# Fitting a nanobody to a bacterial DUF695 protein

The site on this bacterial DUF695 domain-containing protein posed a mixed chemical problem. Acidic side chains and loop backbone lay beside aromatic rings, so a binder had to cover hydrophobic surface while offering partners to polar groups that would lose their water. The binder here was a nanobody of 126 residues. All structures were modelled, and every effect on binding is a prediction drawn from them, not a measurement.

Target sequence: MSYDLMVFIPEAAPQTPAAFQAWYHAQTEWTEGHTYDDPAITAPALRAWLVEMRQTFPDLNGDEATGDNDYETDYSIGCVVIYAAFSWSLATEALETVLRLAQKHQVGVFDPSFEANTILLPADGTMHPLPAVPPPQAQKKPWWKVW

Starting nanobody: EVQLVESGGGVVQPGGSLRLSCAASGFTLGRYAMYWYRQAAGIERELIASIFADGGTSYVDSVKGRFTISRDNSENTMYLQMNSLRAEDTGLYYCAKADKAQRYGRRIGPPSQLVWGQGTLVTVSS

Structure prediction before any mutation:
Amino acid sequence: MSYDLMVFIPEAAPQTPAAFQAWYHAQTEWTEGHTYDDPAITAPALRAWLVEMRQTFPDLNGDEATGDNDYETDYSIGCVVIYAAFSWSLATEALETVLRLAQKHQVGVFDPSFEANTILLPADGTMHPLPAVPPPQAQKKPWWKVW
Amino acid sequence: EVQLVESGGGVVQPGGSLRLSCAASGFTLGRYAMYWYRQAAGIERELIASIFADGGTSYVDSVKGRFTISRDNSENTMYLQMNSLRAEDTGLYYCAKADKAQRYGRRIGPPSQLVWGQGTLVTVSS
Repeated sequence: MSYDLMVFIPEAAPQTPAAFQAWYHAQTEWTEGHTYDDPAITAPALRAWLVEMRQTFPDLNGDEATGDNDYETDYSIGCVVIYAAFSWSLATEALETVLRLAQKHQVGVFDPSFEANTILLPADGTMHPLPAVPPPQAQKKPWWKVW
Repeated sequence: EVQLVESGGGVVQPGGSLRLSCAASGFTLGRYAMYWYRQAAGIERELIASIFADGGTSYVDSVKGRFTISRDNSENTMYLQMNSLRAEDTGLYYCAKADKAQRYGRRIGPPSQLVWGQGTLVTVSS
């Protein structure tokens, strides 16, 4: 089992949860026409994130990888996203490291797991969730619409 | 140079068993996702079994409970144990190496490029 996270360039992503979901699915159709293993093709902020991330979670496809180190991570490198599959046993440490470095390098984080499905953006020295679209009643409704 | 050599194919009656081998050279087999595919006449190659770097395995429904993928990392060899063979199991069987190491259970990923063996023929007939 793996624990999967995606980091992304915030400016490349849609600003609403529904549009983000459609964009996430489009990014993960893997149609950019390259092998998703070359850091040179990704945005500078993502490349800087990846360089530091690999110090703790080395690339499963790196020259020194052994295949039996649970920290070795399966990265897929797109132009404006990086999708990372971590060992499930390291999920807590992986998320903590991803978030700390995402704030440092000003990139977004998406957790596509069913119960999380969480979009996080860097702001104010930390990572903030993108709010869900509230129900119409919760936003503002006339007093006669309490039903 | 990366090479994959299948062996163990042959003619067997329905209900019989065969064990296929895939000897790997030029790479460490246990580092990569490895696959068995089969191809019946006039049909595209079909993935039937997978083994990943962490030892996780998966199968298509048509072979579950009958086929077992395994490996021996000290011999750099992958196996497919095929039991309860049926006529529809007839075809060419290929081992394949993913071009990248992969985590077992990864939800989605880019298509892998595969390095193929030359295949071994399995015929299930009475």

Numbering runs sequentially along each chain and follows no antibody scheme. The starting nanobody made contact through its third complementarity-determining loop, CDR3, and through R31 in CDR1. At each step, a script made one replacement in the working design, the best found up to that point.

## Step 1: G105Y

Tyrosine replaced CDR3 residue G105, which only grazed the target's M1 and S2. The variant was about as good a predicted binder as the working design and was not kept. The ring found no lasting partner, which probably explains the lack of benefit. Elsewhere, nanobody R103 gained a hydrogen bond and R106 lost one.

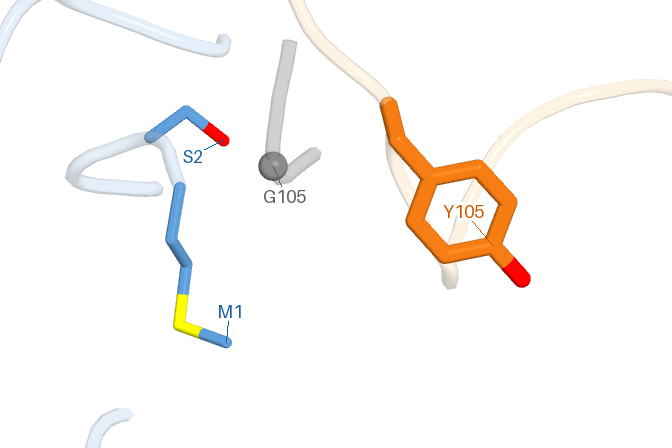
G105Y near target M1 and S2, with the old side chain gray, the new one orange and target residues blue. Each close-up shows one of several predicted models, with close polar atoms joined by dashes; the text counts only contacts that most of the models share.

## Step 2: P110Y

P110 in CDR3 rested against target W30, Y36 and S76. Changing it to tyrosine gave a poorer predicted binder, and proline stayed. The variant could not be placed reliably on the target; the larger ring may have needed more room than was available.

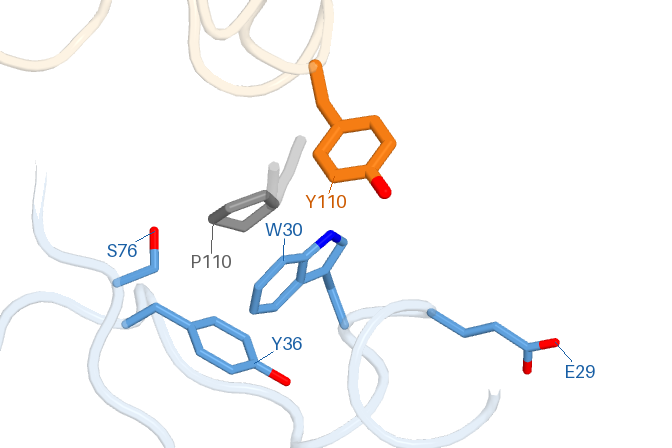
P110Y laid onto the earlier pose, with target E29, W30, Y36 and S76.

## Step 3: P110L

Leucine next took the place of the same proline beside target W30, Y36 and S76. This was also a poorer predicted binder, with no dependable pose, and was dropped. Hydrophobic character alone apparently could not stand in for proline.

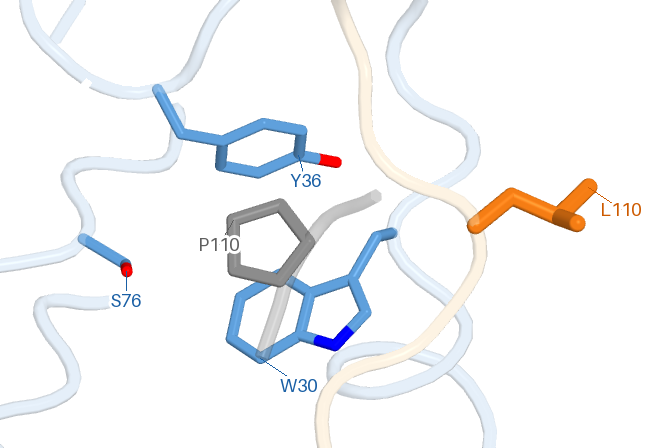
P110L superimposed on the earlier pose, beside target W30, Y36 and S76.

## Step 4: G109F

The backbone of CDR3 residue G109 formed a hydrogen bond with target W30. With phenylalanine there, the nanobody was a poorer predicted binder, so glycine remained. Its placement was uncertain, but a bulky, nonpolar ring may have suited this part of the interface badly.

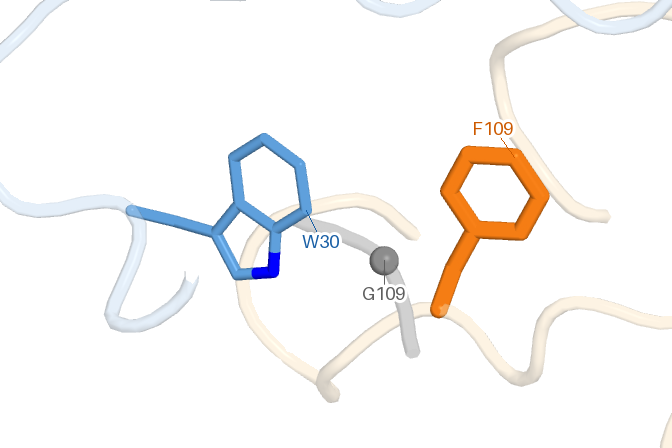
G109F laid onto the earlier pose, next to target W30.

## Step 5: P110N

Asparagine, small and polar, replaced the nanobody proline that lay against target W30, Y36 and S76. The result was a poorer predicted binder and was discarded. Again no reliable pose emerged. Since aromatic, aliphatic and polar replacements had all lost ground, proline's compact ring and its restraint on the backbone probably mattered.

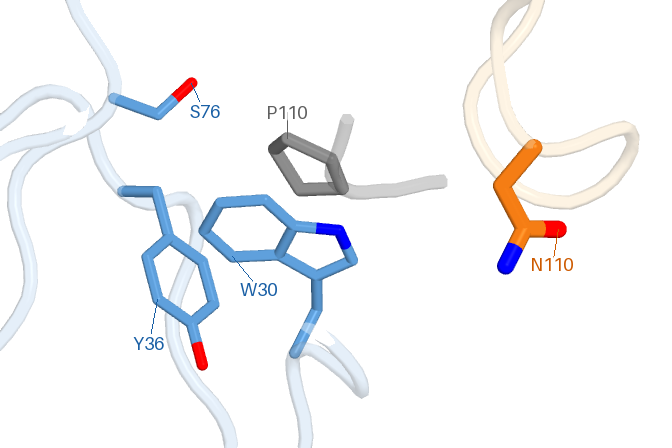
P110N overlaid on the earlier pose, with target W30, Y36 and S76.

## Step 6: P111I

The neighbouring CDR3 proline, P111, also leaned on target W30. Isoleucine here made a poorer predicted binder and was not adopted. The variant's contacts could not be established, though the adjacent prolines may have shaped the loop together.

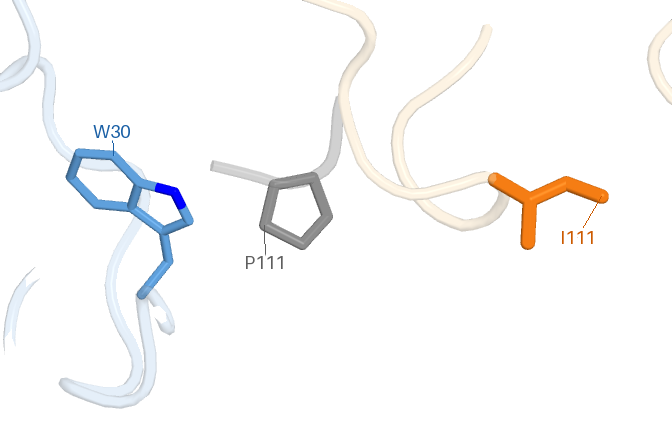
P111I laid onto the earlier pose, beside target W30.

## Step 7: R107S

Serine replaced CDR3 residue R107, which lightly brushed target S2, D4, P112 and S113. The variant was neither a better nor a poorer predicted binder, and arginine stayed. Serine made no steady contact, while nanobody Y104 settled against target M1 and S2 and nanobody R106 lost its hydrogen bond to target S76. In this pose, R107 seemed to contribute little.

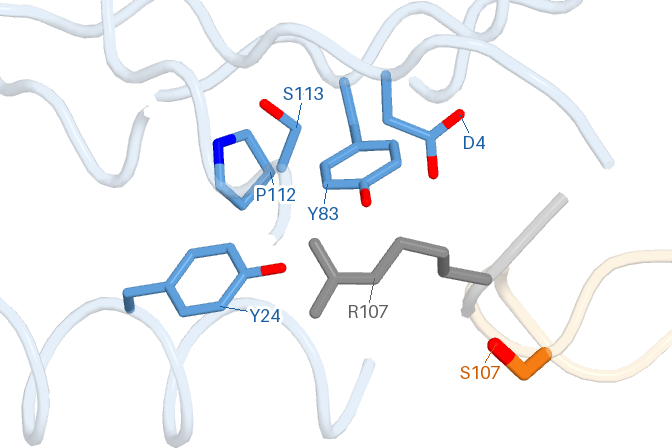
R107S with target D4, Y24, Y83, P112 and S113.

## Step 8: A101L

A101 in CDR3 touched target L60 and hydrogen-bonded through its backbone to target N61. Enlarging it to leucine produced a comparable predicted binder, leaving the working design unchanged. Leucine kept both contacts and found no further partner. Elsewhere, nanobody R31 gained a salt bridge to target D68 while nanobody R106 lost its bridge to target D74, changes that may have offset each other.

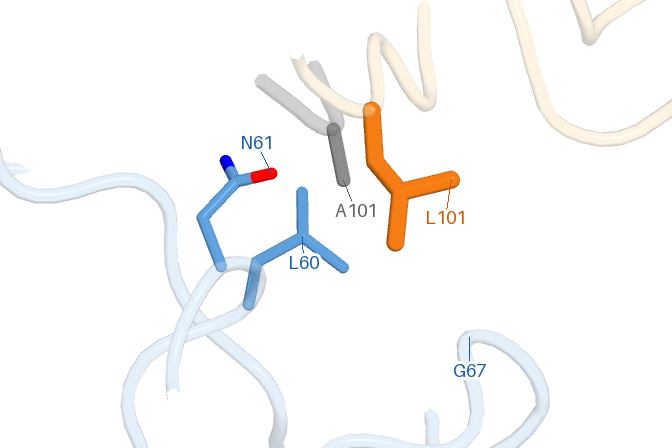
A101L beside target L60, N61 and G67.

## Step 9: G109K

Lysine was introduced at nanobody G109, the glycine whose backbone bonded to target W30. A poorer predicted binder resulted, and it was set aside. No trustworthy pose was found. In this sequence, lysine perhaps gained too little to repay the loss of glycine's flexibility.

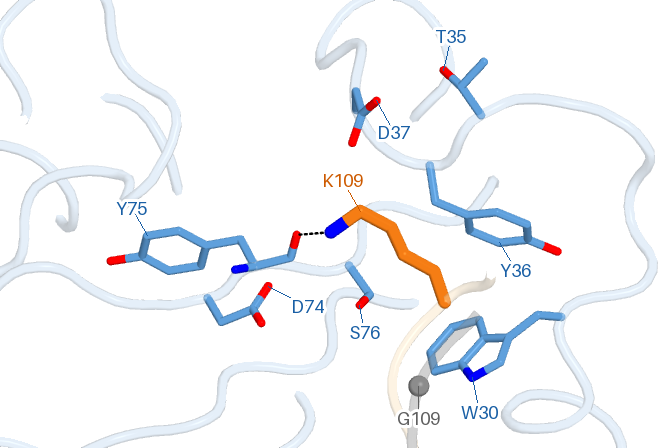
G109K among target W30, Y36, D37, D74 and S76.

## Step 10: R103K

R103 in CDR3 lay against target D74, A85 and S87, hydrogen-bonded to the backbone of E72, and used its own backbone to bond to D74. Its replacement by lysine gave a better predicted binder, which became the working design.

The pose shifted. K103 met target L60 and hydrogen-bonded to the backbone of N69, D70 and E72, suggesting that its compact ammonium group suited the carbonyls of that loop. Nanobody Y104 came to rest on target M1, S2 and S87, while nanobody R106 let go of target D74 and S76. The gain may have reflected this whole rearrangement.

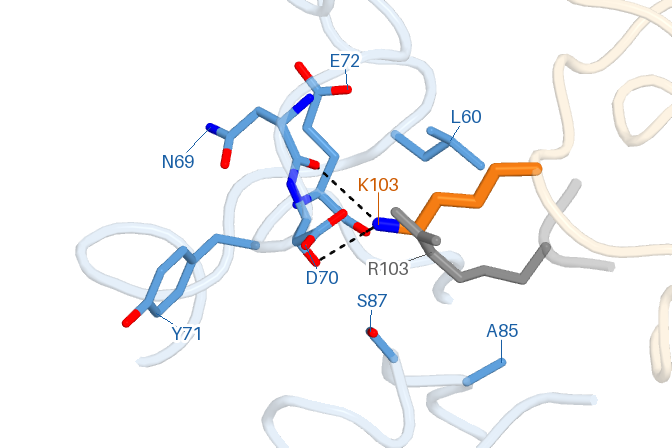
R103K with target L60, N69, D70, E72, A85 and S87.

## Step 11: K100E

In the new working design, CDR3 residue K100 donated a hydrogen bond to the backbone of target T35. Reversing its charge with glutamate made a far poorer predicted binder, and lysine was retained. The variant had no reliable pose. A carboxylate cannot donate that bond, and nearby target D37 probably repelled it.

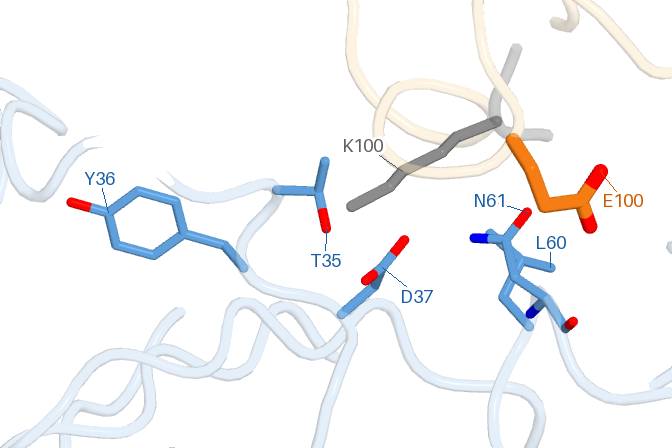
K100E laid onto the earlier pose, near target T35, Y36, D37 and N61.

## Step 12: Y104T

Threonine replaced CDR3 residue Y104, which contacted target M1, S2 and S87 and hydrogen-bonded to S87. This variant was a far poorer predicted binder and was rejected. Its placement was unresolved. Threonine kept a hydroxyl group but likely lacked the reach and broad surface of the ring.

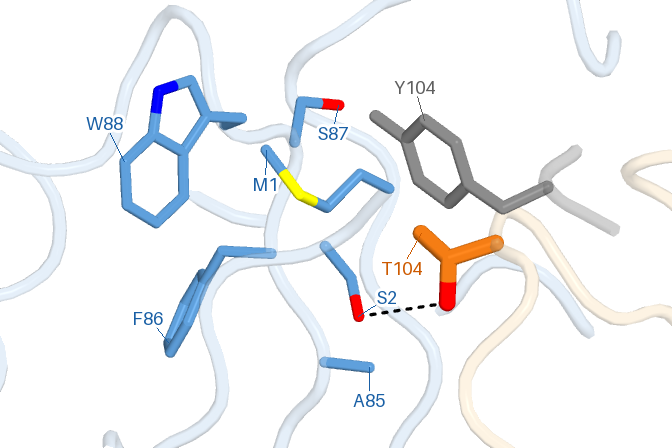
Y104T beside target M1, S2 and S87.

## Step 13: R31Y

R31 in CDR1 hydrogen-bonded to the backbone of target L60 and lay against T66. With tyrosine in its place, the nanobody was a far poorer predicted binder, so arginine stayed. No convincing pose emerged; the stiff, neutral ring may have been unable to reach the target backbone as arginine had.

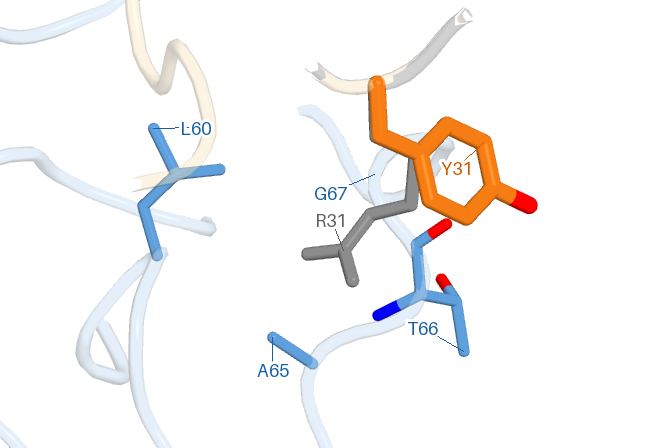
R31Y overlaid on the earlier pose, with target L60, A65, T66 and G67.

## Step 14: K100N

Nanobody K100, the partner of the target's T35 backbone, was changed to asparagine. The outcome was a far poorer predicted binder, which was not carried forward. Its contacts remained uncertain. Because a neutral residue also fared badly, repulsion alone seemed insufficient to explain this position, and length or positive charge probably counted.

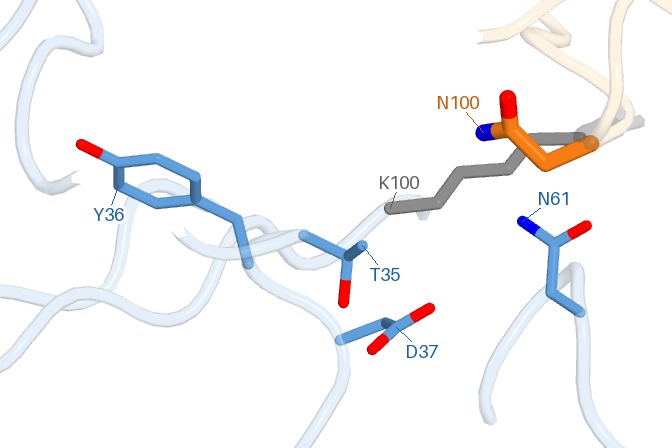
K100N superimposed on the earlier pose, near target T35, Y36, D37 and N61.

## Step 15: K100R

Arginine then replaced the same lysine at the target's T35 backbone. As a predicted binder the variant was about equal to the working design, which kept K100. Arginine bonded to the backbone of target Y36 and Y75 and formed a salt bridge with D74. Together, the replacements here suggested a need for a long, positive side chain, with some freedom in its partners.

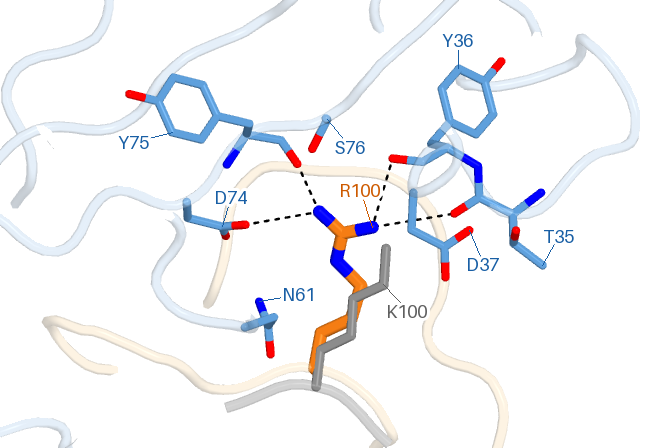
K100R with target T35, Y36, D74 and Y75.

## Step 16: G109R

Nanobody G109, still bonded through its backbone to target W30, was replaced by arginine. This was a far better predicted binder and became the working design.

The pose shifted again. R109 lay against target W30 and Y36, formed a salt bridge with D74 and hydrogen-bonded to S76. Nanobody K103 gave up its bonds to target N69 and D70 and gained contacts with D74 and S87.

Arginine probably succeeded because its flat, charged tip could both lie against aromatic rings and satisfy polar groups, a combination that phenylalanine lacks and lysine offers less well. Lysine, however, had been tried before R103K, when nanobody R106 still held target D74 and S76, so the surrounding sequence may also have mattered.

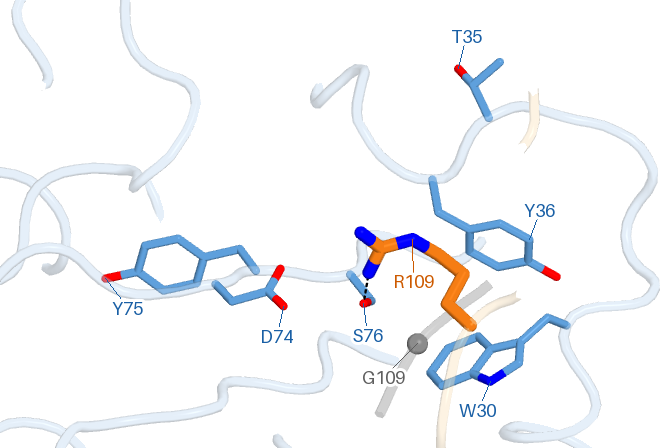
G109R among target W30, Y36, D74 and S76.

## The final design: R103K and G109R

The best design carried R103K and G109R. It was a far better predicted binder than the starting nanobody, although confidence in its modelled interface was only moderate.

Final sequence: EVQLVESGGGVVQPGGSLRLSCAASGFTLGRYAMYWYRQAAGIERELIASIFADGGTSYVDSVKGRFTISRDNSENTMYLQMNSLRAEDTGLYYCAKADKAQKYGRRIRPPSQLVWGQGTLVTVSS

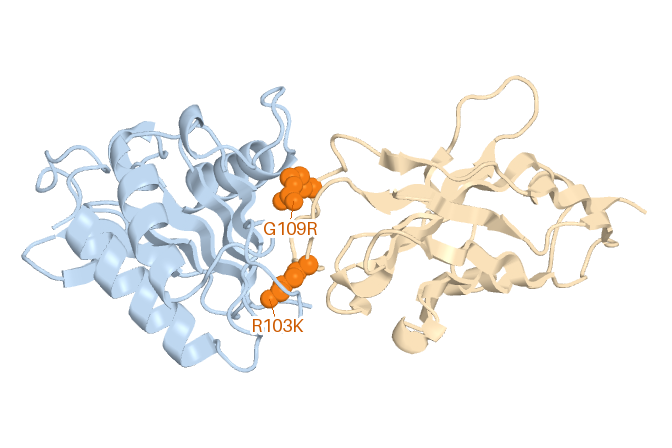
The final complex, with the target pale blue, the nanobody pale orange and the side chains changed by R103K and G109R as orange spheres.

## What this target asked of a binder

The predictions favored long, positive side chains in CDR3, matched to their positions. Arginine at 109 joined the target's aromatic W30 and Y36 to its polar D74 and S76. Lysine was preferred to arginine at 103, beside the backbone of target E72, whereas either served at 100, near target D37. Nanobody R107, dispensable in the starting pose, finally lay against target Y24, T28 and Y83 and formed a salt bridge with E29, so its earlier tolerance of serine may no longer hold.

Around these charges, the predictions favored keeping tyrosine at 104 by the target's N terminus, arginine at 31 by target T66, and prolines at 110 and 111, though the prolines were tested only in the starting design. Alanine sufficed at 101 against target L60, and extra bulk there or at 105 brought no gain. The changes to avoid were a short neutral or acidic residue at 100, threonine at 104, tyrosine at 31, loss of either proline and, at least in the starting sequence, phenylalanine or lysine at 109.